# Reading a nanobody interface on the HigA2-like helix-turn-helix domain-containing protein, one mutation at a time

The target is the HigA2-like helix-turn-helix domain-containing protein from Cyanophyceae, and the binder is a nanobody. Structures and binding effects alike are computed from models, and none has been tested at the bench.

Target sequence: MTMTQGGDNVFEDLGFGAEEAADLKARADLMIKLRRYILNQGLTTEQAAALLGETQRQINNLMNGEIDLFSVEKLINMLVKTRM

Starting nanobody, numbered sequentially along the chain: QVQLVESGGGLVQPGGSLRLSCAASGSTFSDYFRGWYRQAPGKQRELVAHILDDGFIMYADSVKGRFTISRDNAKNTVYLQMNSLKPEDTAVYYCNELRWTIKTSGKRTLEIYESWGQGTQVTVSS

Predicted complex (target, then binder):
Amino acid sequence: MTMTQGGDNVFEDLGFGAEEAADLKARADLMIKLRRYILNQGLTTEQAAALLGETQRQINNLMNGEIDLFSVEKLINMLVKTRM
Amino acid sequence: QVQLVESGGGLVQPGGSLRLSCAASGSTFSDYFRGWYRQAPGKQRELVAHILDDGFIMYADSVKGRFTISRDNAKNTVYLQMNSLKPEDTAVYYCNELRWTIKTSGKRTLEIYESWGQGTQVTVSS
């Protein structure tokens, strides 16, 4: 594999405009960080919901990659709670 | 698709050092996470360290200060420098890569693709 194909933002490589691609990349990065935190800590959906200040439904939405249901601001607030 | 090959494992005495390498091939997209997990016999696989494309690094508390993750984008390779090794570091170490895209048929959904290497044994024993 080479690192010369595509740019640093995979969403631009898929044809999204630059502003939308930046927003989608930011959301995807944050969602992946949260997903990995939940899995690495072994949290149940209920435990993750309590920790992150979200409903169990929203945790399921996160784990299912429902990117349109989250904003960058919301995801940052969730991530802050993983750091205390 | 993406194939990950680990190397650098082996037998080492307590206090010793090893450097693991993870070379990737076959990908058509930039990855966003590359990292290392480990699994000791009878235990769950646990995160050791990972590095994102933006330089964000996470370490497990048990390895902070002793292990250093780094990458060489030209070689598409991620390294784990392991110093001050302890018997409890004995495990199979796996390289992991996470990529993602947006599925656009129907609801927009983040699709996540994980790839795992075959693992390399690290044994810390006197």

## 1. I102→F

The first variant changes one residue of the long CDR3 loop, I102→F, and it comes out behind the starting nanobody in the prediction. In the parent sequence, I102 is a greasy, branched side chain resting against two hydrophobic target residues, F11 and I67. With phenylalanine, the model no longer settles on a placement that can be trusted, so there are no new contacts to compare. Phenylalanine is just as hydrophobic but larger, so a plausible reading is that the space beside F11 and I67 suits isoleucine's size better. The parent keeps I102.

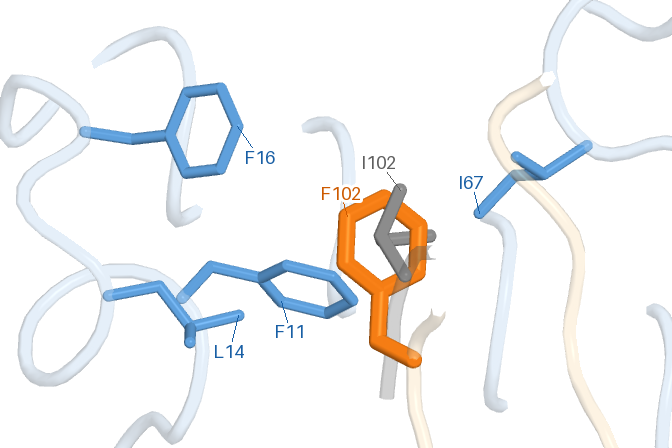
Close-up of I102→F, with the old side chain in gray, the new one in orange and the target's F11, L14, F16 and I67 in blue. Here and below, any dashes link polar atoms that lie close in one sampled model; some don't hold up in repeat predictions, and the text doesn't count them.

## 2. R108→H

Further along CDR3, the mutation R108→H is disfavored by the calculation. The parent's R108 forms salt bridges with two acidic target residues, E20 and D68, and also lies against D68. It pays a small price for this, since the target's R27, another positive charge, is close by. The histidine variant gives no reliable pose. Histidine is shorter than arginine and mostly uncharged at neutral pH, so it is probably a poorer partner for a pair of acids. R108 stays.

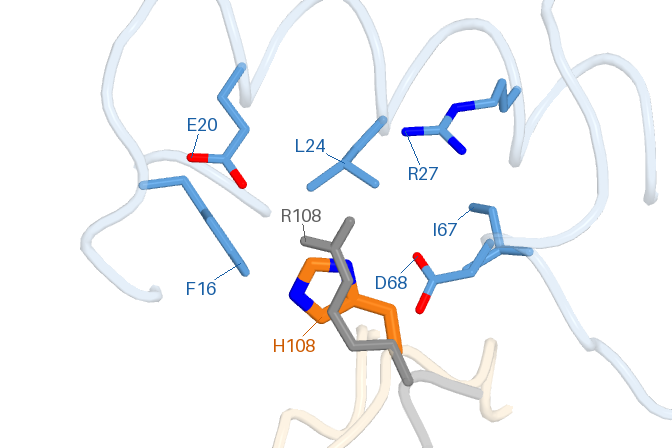
Close-up of R108→H beside the target's F16, E20, L24, R27, I67 and D68.

## 3. L52→F

Attention moves to CDR2 with L52→F, which comes out far ahead in the prediction and becomes the new parent sequence. Both side chains lie against the same target residue, K33. The binder also shifts its overall pose: its F33 now reaches the target's D29, while its framework residue Y37 no longer rests on the target's R36. Phenylalanine offers a broader, aromatic face to the lysine, which may help. Even so, a contact with the same single residue does not fully account for so large a gain, and the shifted pose may matter as much.

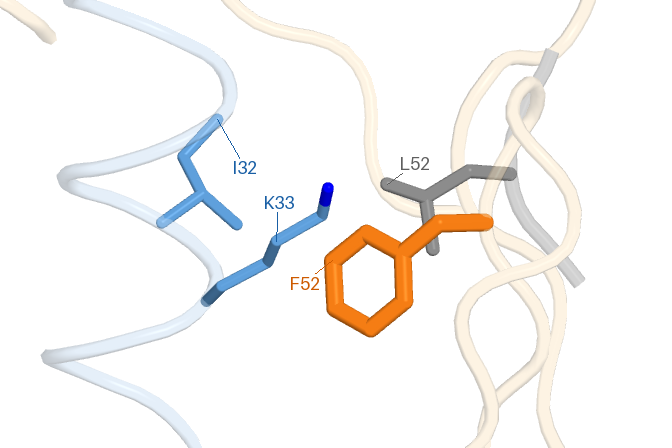
Close-up of L52→F next to the target's I32 and K33.

## 4. T109→G

With F52 in place, the next mutation is T109→G in CDR3, and it is strongly disfavored by the calculation. T109 sits against the target's G65; glycine, which has no side chain, makes only faint contact with G65 and I67. The pose moves again. F52 picks up the target's I32, but three other CDR3 residues lose packing: L98 on R36, K107 on E66 and R108 on L24. Glycine also makes a loop more flexible, so the variant may hold the surrounding residues less firmly. The parent sequence keeps T109.

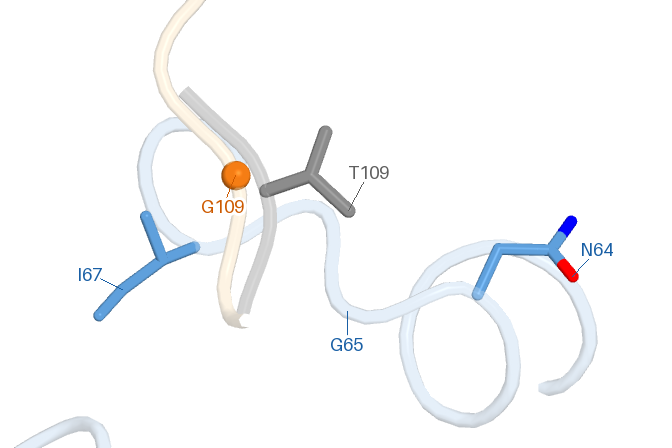
Close-up of T109→G and the target's N64, G65 and I67.

## 5. F29→M

In CDR1, F29→M makes essentially no difference to the prediction. The parent's F29 rests on the target's Q5, and methionine has no lasting contact with the target at all. Elsewhere, the binder's L98 gains contact with the target's I32. The likely inference is that F29's touch on Q5, a polar residue, contributes little to the predicted binding. With nothing gained, the mutation is not carried forward, and F29 remains.

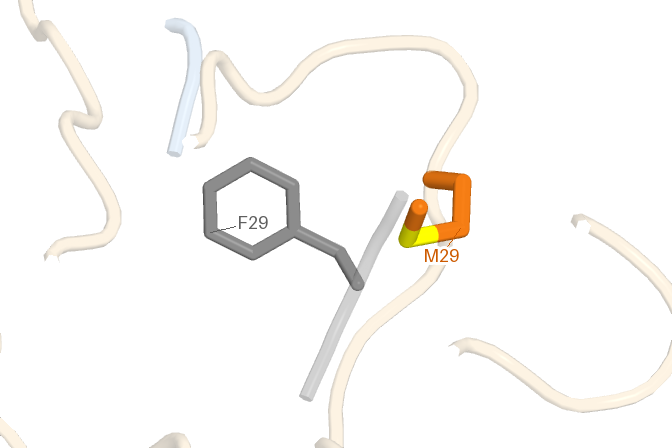
Close-up of F29→M, with the old binder laid onto the new pose and no target residue near enough to be drawn.

## 6. L98→F

Back in CDR3, L98→F falls behind the parent sequence in the prediction. The contacts give little warning of this: leucine lies against the target's R36, and so does phenylalanine. The variant even gains a hydrogen bond between the binder's W100 and the target's D29. The listed contacts therefore do not explain the loss. Phenylalanine's extra bulk may be awkward to accommodate here, but that is only a guess from its size. L98 is retained.

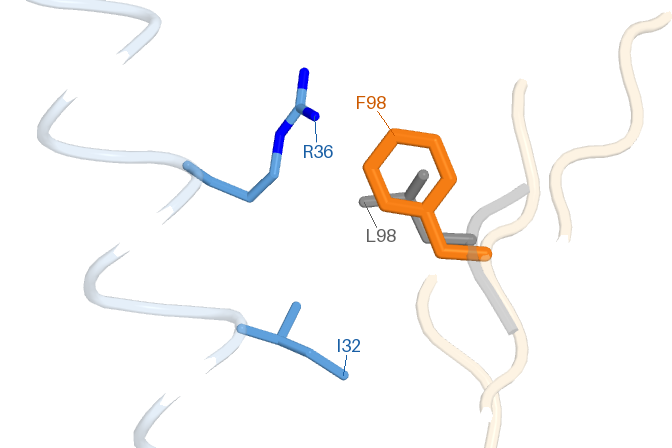
Close-up of L98→F with the target's I32 and R36.

## 7. I112→D

This variant swaps a hydrophobic residue near the end of CDR3 for an acidic one, I112→D, and it is favored by the calculation. In the parent, I112 lies against the target's I32 and R35. Aspartate keeps the contact with I32 and adds salt bridges to both R35 and R36.

Around it, the exchange is mixed. W100 gains packing on F11 and a hydrogen bond to D29, and the backbone of L110 gains a hydrogen bond to R35. In return, the binder's F33 loses D29, its Y37 loses a hydrogen bond to R36, and its H50 loses packing on R36. A negative charge facing two arginines is the simplest explanation for the improvement. The parent sequence now carries F52 and D112.

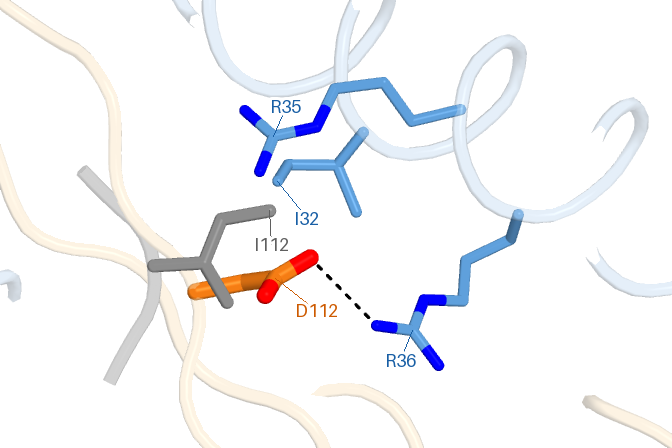
Close-up of I112→D facing the target's I32, R35 and R36.

## 8. T101→R

The mutation T101→R, in the middle of CDR3, leaves the prediction about level with the parent. T101 is a small side chain resting on the target's M3 and T4. The much longer arginine has only slight contact with M3 and gains no salt bridge. Its added charge thus appears to find no partner, while losing threonine's modest contacts seems to cost little. T101 is kept.

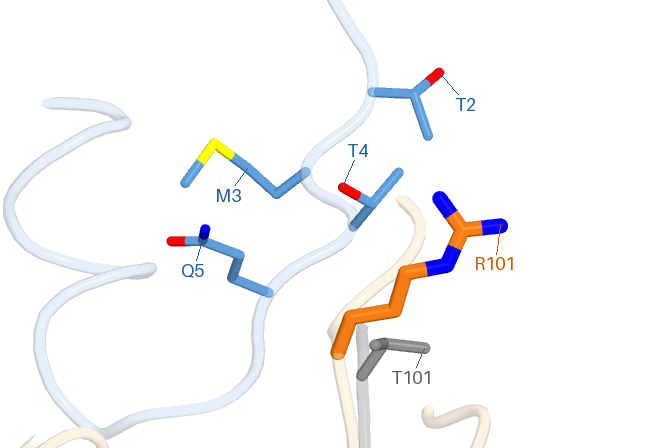
Close-up of T101→R near the target's T2, M3, T4 and Q5.

## 9. F33→Y

In CDR1, F33→Y, which adds a single hydroxyl group to the ring, is neither favored nor disfavored by the calculation. F33 rests on the target's I32, whereas Y33 keeps no steady contact with the target. The binder's D31 also loses its salt bridge with the target's K25. On the other side of the ledger, F52 gains contact with I32. That may offset the losses, since it supplies another aromatic ring to the same hydrophobic residue. The parent sequence still has F33.

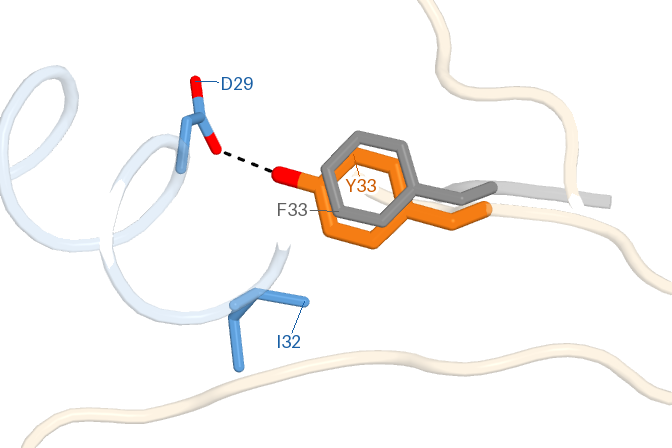
Close-up of F33→Y by the target's D29 and I32.

## 10. D112→Y

Position 112 is now tested again, with D112→Y, and the variant comes out behind in the prediction. The parent's aspartate touches I32 and forms salt bridges with R35 and R36. Tyrosine still lies against I32 and R35, but both salt bridges are gone.

The pose shifts, bringing some new hydrogen bonds: the binder's D31 to the backbone of the target's V10, and the binder's Y37 and N96 to the target's R36. It also loses packing by F56 on L79, by M58 on the target's own Y37, and by W100 on K25. Tyrosine is neutral, so the lost charge pairing is a reasonable suspect. D112 stays in the parent.

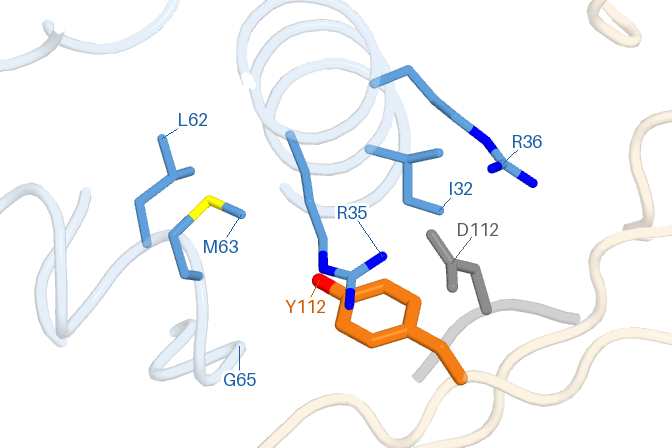
Close-up of D112→Y among the target's I32, R35, R36, L62, M63 and G65.

## 11. E114→D

At the end of CDR3, E114→D keeps the negative charge but shortens the side chain by one carbon. It comes out ahead in the prediction, so it is carried forward. Either acid forms a salt bridge with the target's R36, which means the direct contact does not explain the gain.

The differences lie elsewhere. The binder's Y32 now rests on Q5, its F33 on D29, and its Y37 forms a hydrogen bond to R36. Against that, D31 loses its salt bridge with K25, and both W100 and I102 lose contact with F11. Perhaps the shorter acid lets the neighboring loops settle differently. The parent sequence now has F52, D112 and D114.

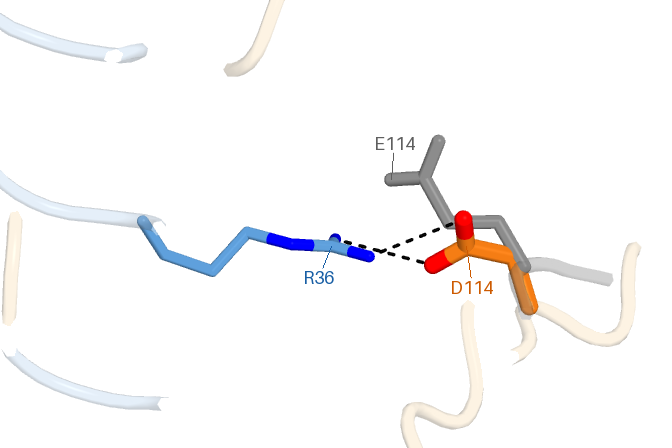
Close-up of E114→D and the target's R36.

## 12. L98→F

The mutation L98→F returns, this time in the updated parent sequence, and it is strongly disfavored by the calculation. As before, the local contacts look alike: leucine and phenylalanine both lie against the target's I32 and R36. The pose shifts, however, and three contacts disappear: the binder's Y32 on Q5, F33 on D29, and the hydrogen bond from Y37 to R36. The larger ring may be disturbing its surroundings, which would fit the same mutation's earlier result. L98 remains.

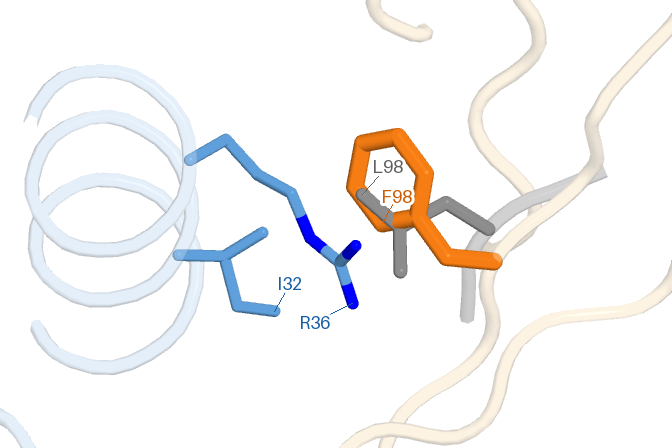
Close-up of L98→F in the updated parent, with the target's I32 and R36.

## 13. L98→Y

Tyrosine at the same position, L98→Y, also lands far behind the parent in the prediction. Y98 still rests on I32 and R36, as leucine does. Once more the pose moves, and Y32 and F33 lose their contacts with Q5 and D29. This time a hydrogen bond between the backbones of the binder's W100 and the target's Q5 is lost too. Tyrosine is as bulky as phenylalanine and more polar, so its hydroxyl does not appear to rescue a large ring here. The parent keeps leucine.

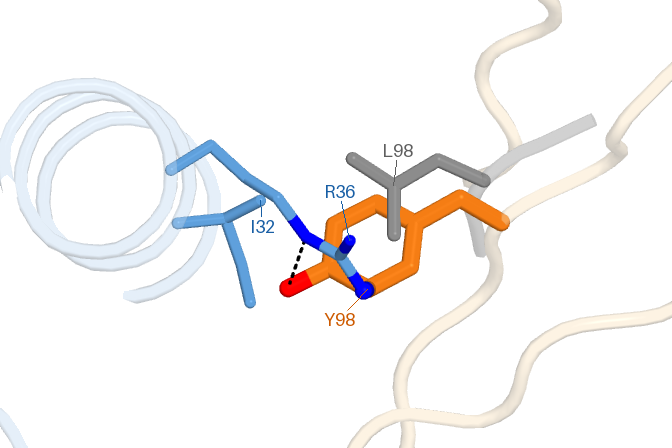
Close-up of L98→Y with the target's I32 and R36.

## 14. D114→Q

The variant D114→Q removes the negative charge at position 114, yet the calculation places it about even with the parent. D114 has a salt bridge with the target's R36, while glutamine, which is polar but neutral, has only marginal contact with it. The binder's Y37 also loses its hydrogen bond to R36. In compensation, perhaps, H50 now rests on R36 and W100 on T4. The result suggests that this one salt bridge is not decisive by itself. D114 is retained.

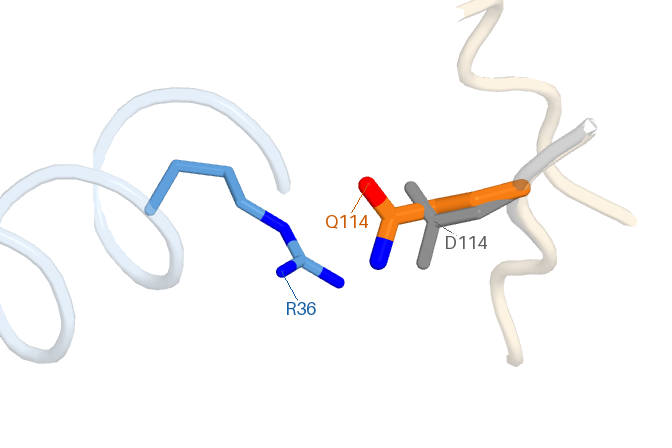
Close-up of D114→Q at the target's R36.

## 15. T109→P

Position 109 comes up again with T109→P, and the prediction puts this variant far behind. In the current parent, T109 has only light contact with the target's N64 and G65, so lost contact alone is a weak explanation. The model finds no dependable pose for the proline variant. Proline restricts the backbone where glycine loosens it, and both are disfavored, so the loop may need threonine's ordinary backbone behavior here. T109 stays.

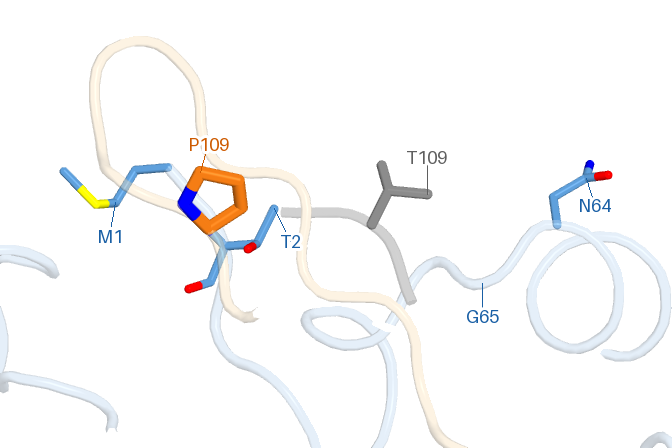
Close-up of T109→P, laid onto the earlier design's pose, with the target's M1, T2, N64 and G65.

## 16. K103→S

The mutation K103→S, also in CDR3, is strongly disfavored by the calculation. This is hard to read from the interface, because K103 only grazes the target's M1 and T2. The serine variant yields no pose firm enough to interpret. Serine is shorter and lacks lysine's positive charge, but the contacts do not show why either difference should matter so much. The parent sequence keeps K103.

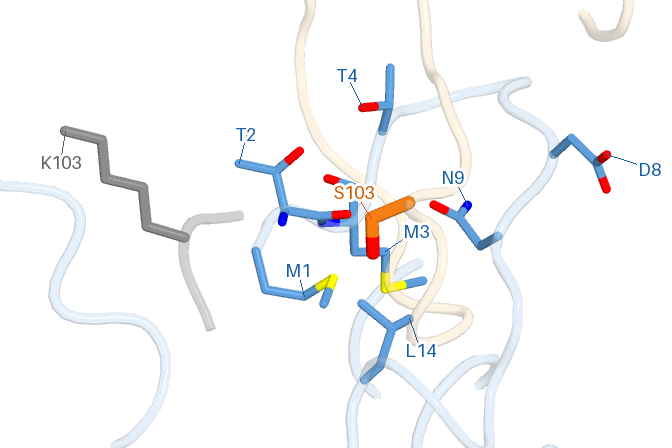
Close-up of K103→S, laid onto the earlier design's pose, with the target's M1, T2, M3, T4, D8, N9 and L14.

## 17. R99→L

Finally, R99→L replaces a charged CDR3 residue with a hydrophobic one, and the variant comes out far behind in the prediction. The side chain of R99 forms a hydrogen bond to the backbone of the target's Q5. Leucine cannot form such a bond, which probably contributes to the loss, although the variant has no trustworthy pose in which to check. R99 is kept.

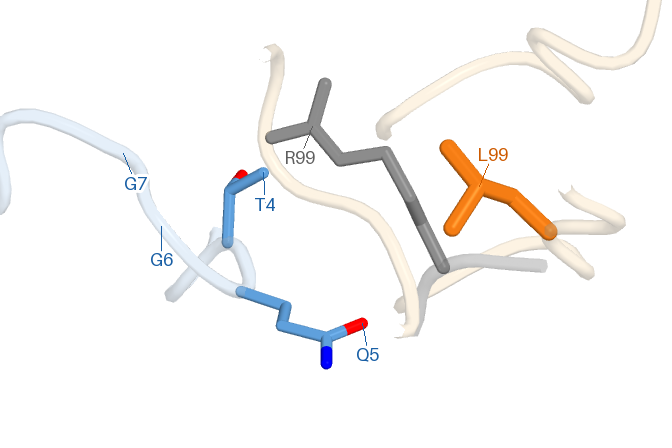
Close-up of R99→L, laid onto the earlier design's pose, with the target's T4, Q5, G6 and G7.

## The resulting design

The overall best is the parent sequence that carries L52→F, I112→D and E114→D. It is predicted to be far better than the starting nanobody, and its modeled interface is confident.

Final nanobody sequence: QVQLVESGGGLVQPGGSLRLSCAASGSTFSDYFRGWYRQAPGKQRELVAHIFDDGFIMYADSVKGRFTISRDNAKNTVYLQMNSLKPEDTAVYYCNELRWTIKTSGKRTLEDYDSWGQGTQVTVSS

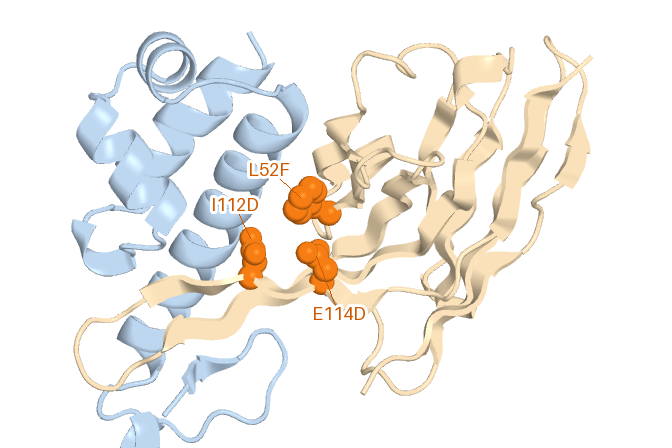
The whole final complex, with the target in pale blue, the binder in pale orange and the side chains that differ from the start as orange spheres.

## What this target wants from a binder

The predictions favor a CDR3 that carries most of the interface, with CDR2 in support. Acidic side chains suit the target's R35 and R36. At 112, aspartate is preferred to both isoleucine and tyrosine. At 114, aspartate is preferred to glutamate, but neutral glutamine does about as well, so the case for charge there is weaker. Arginine at 108 answers the target's acidic E20 and D68, and histidine is a poor substitute. Arginine at 99, which reaches the backbone of Q5, is preferred to leucine.

Hydrophobic positions appear sensitive to size. Phenylalanine at 52 is strongly favored over leucine beside K33, yet 98 favors leucine over larger aromatic rings, and 102 favors isoleucine over phenylalanine. In the final model, I102 lies against M3, L24 and I67. W100 touches several target residues, but no substitution tests it.

The predictions also advise against glycine or proline at 109 and serine at 103, though the reason at 103 is unclear. Positions 29, 33 and 101 tolerate the single changes tried there, so they look like less promising places to seek large gains.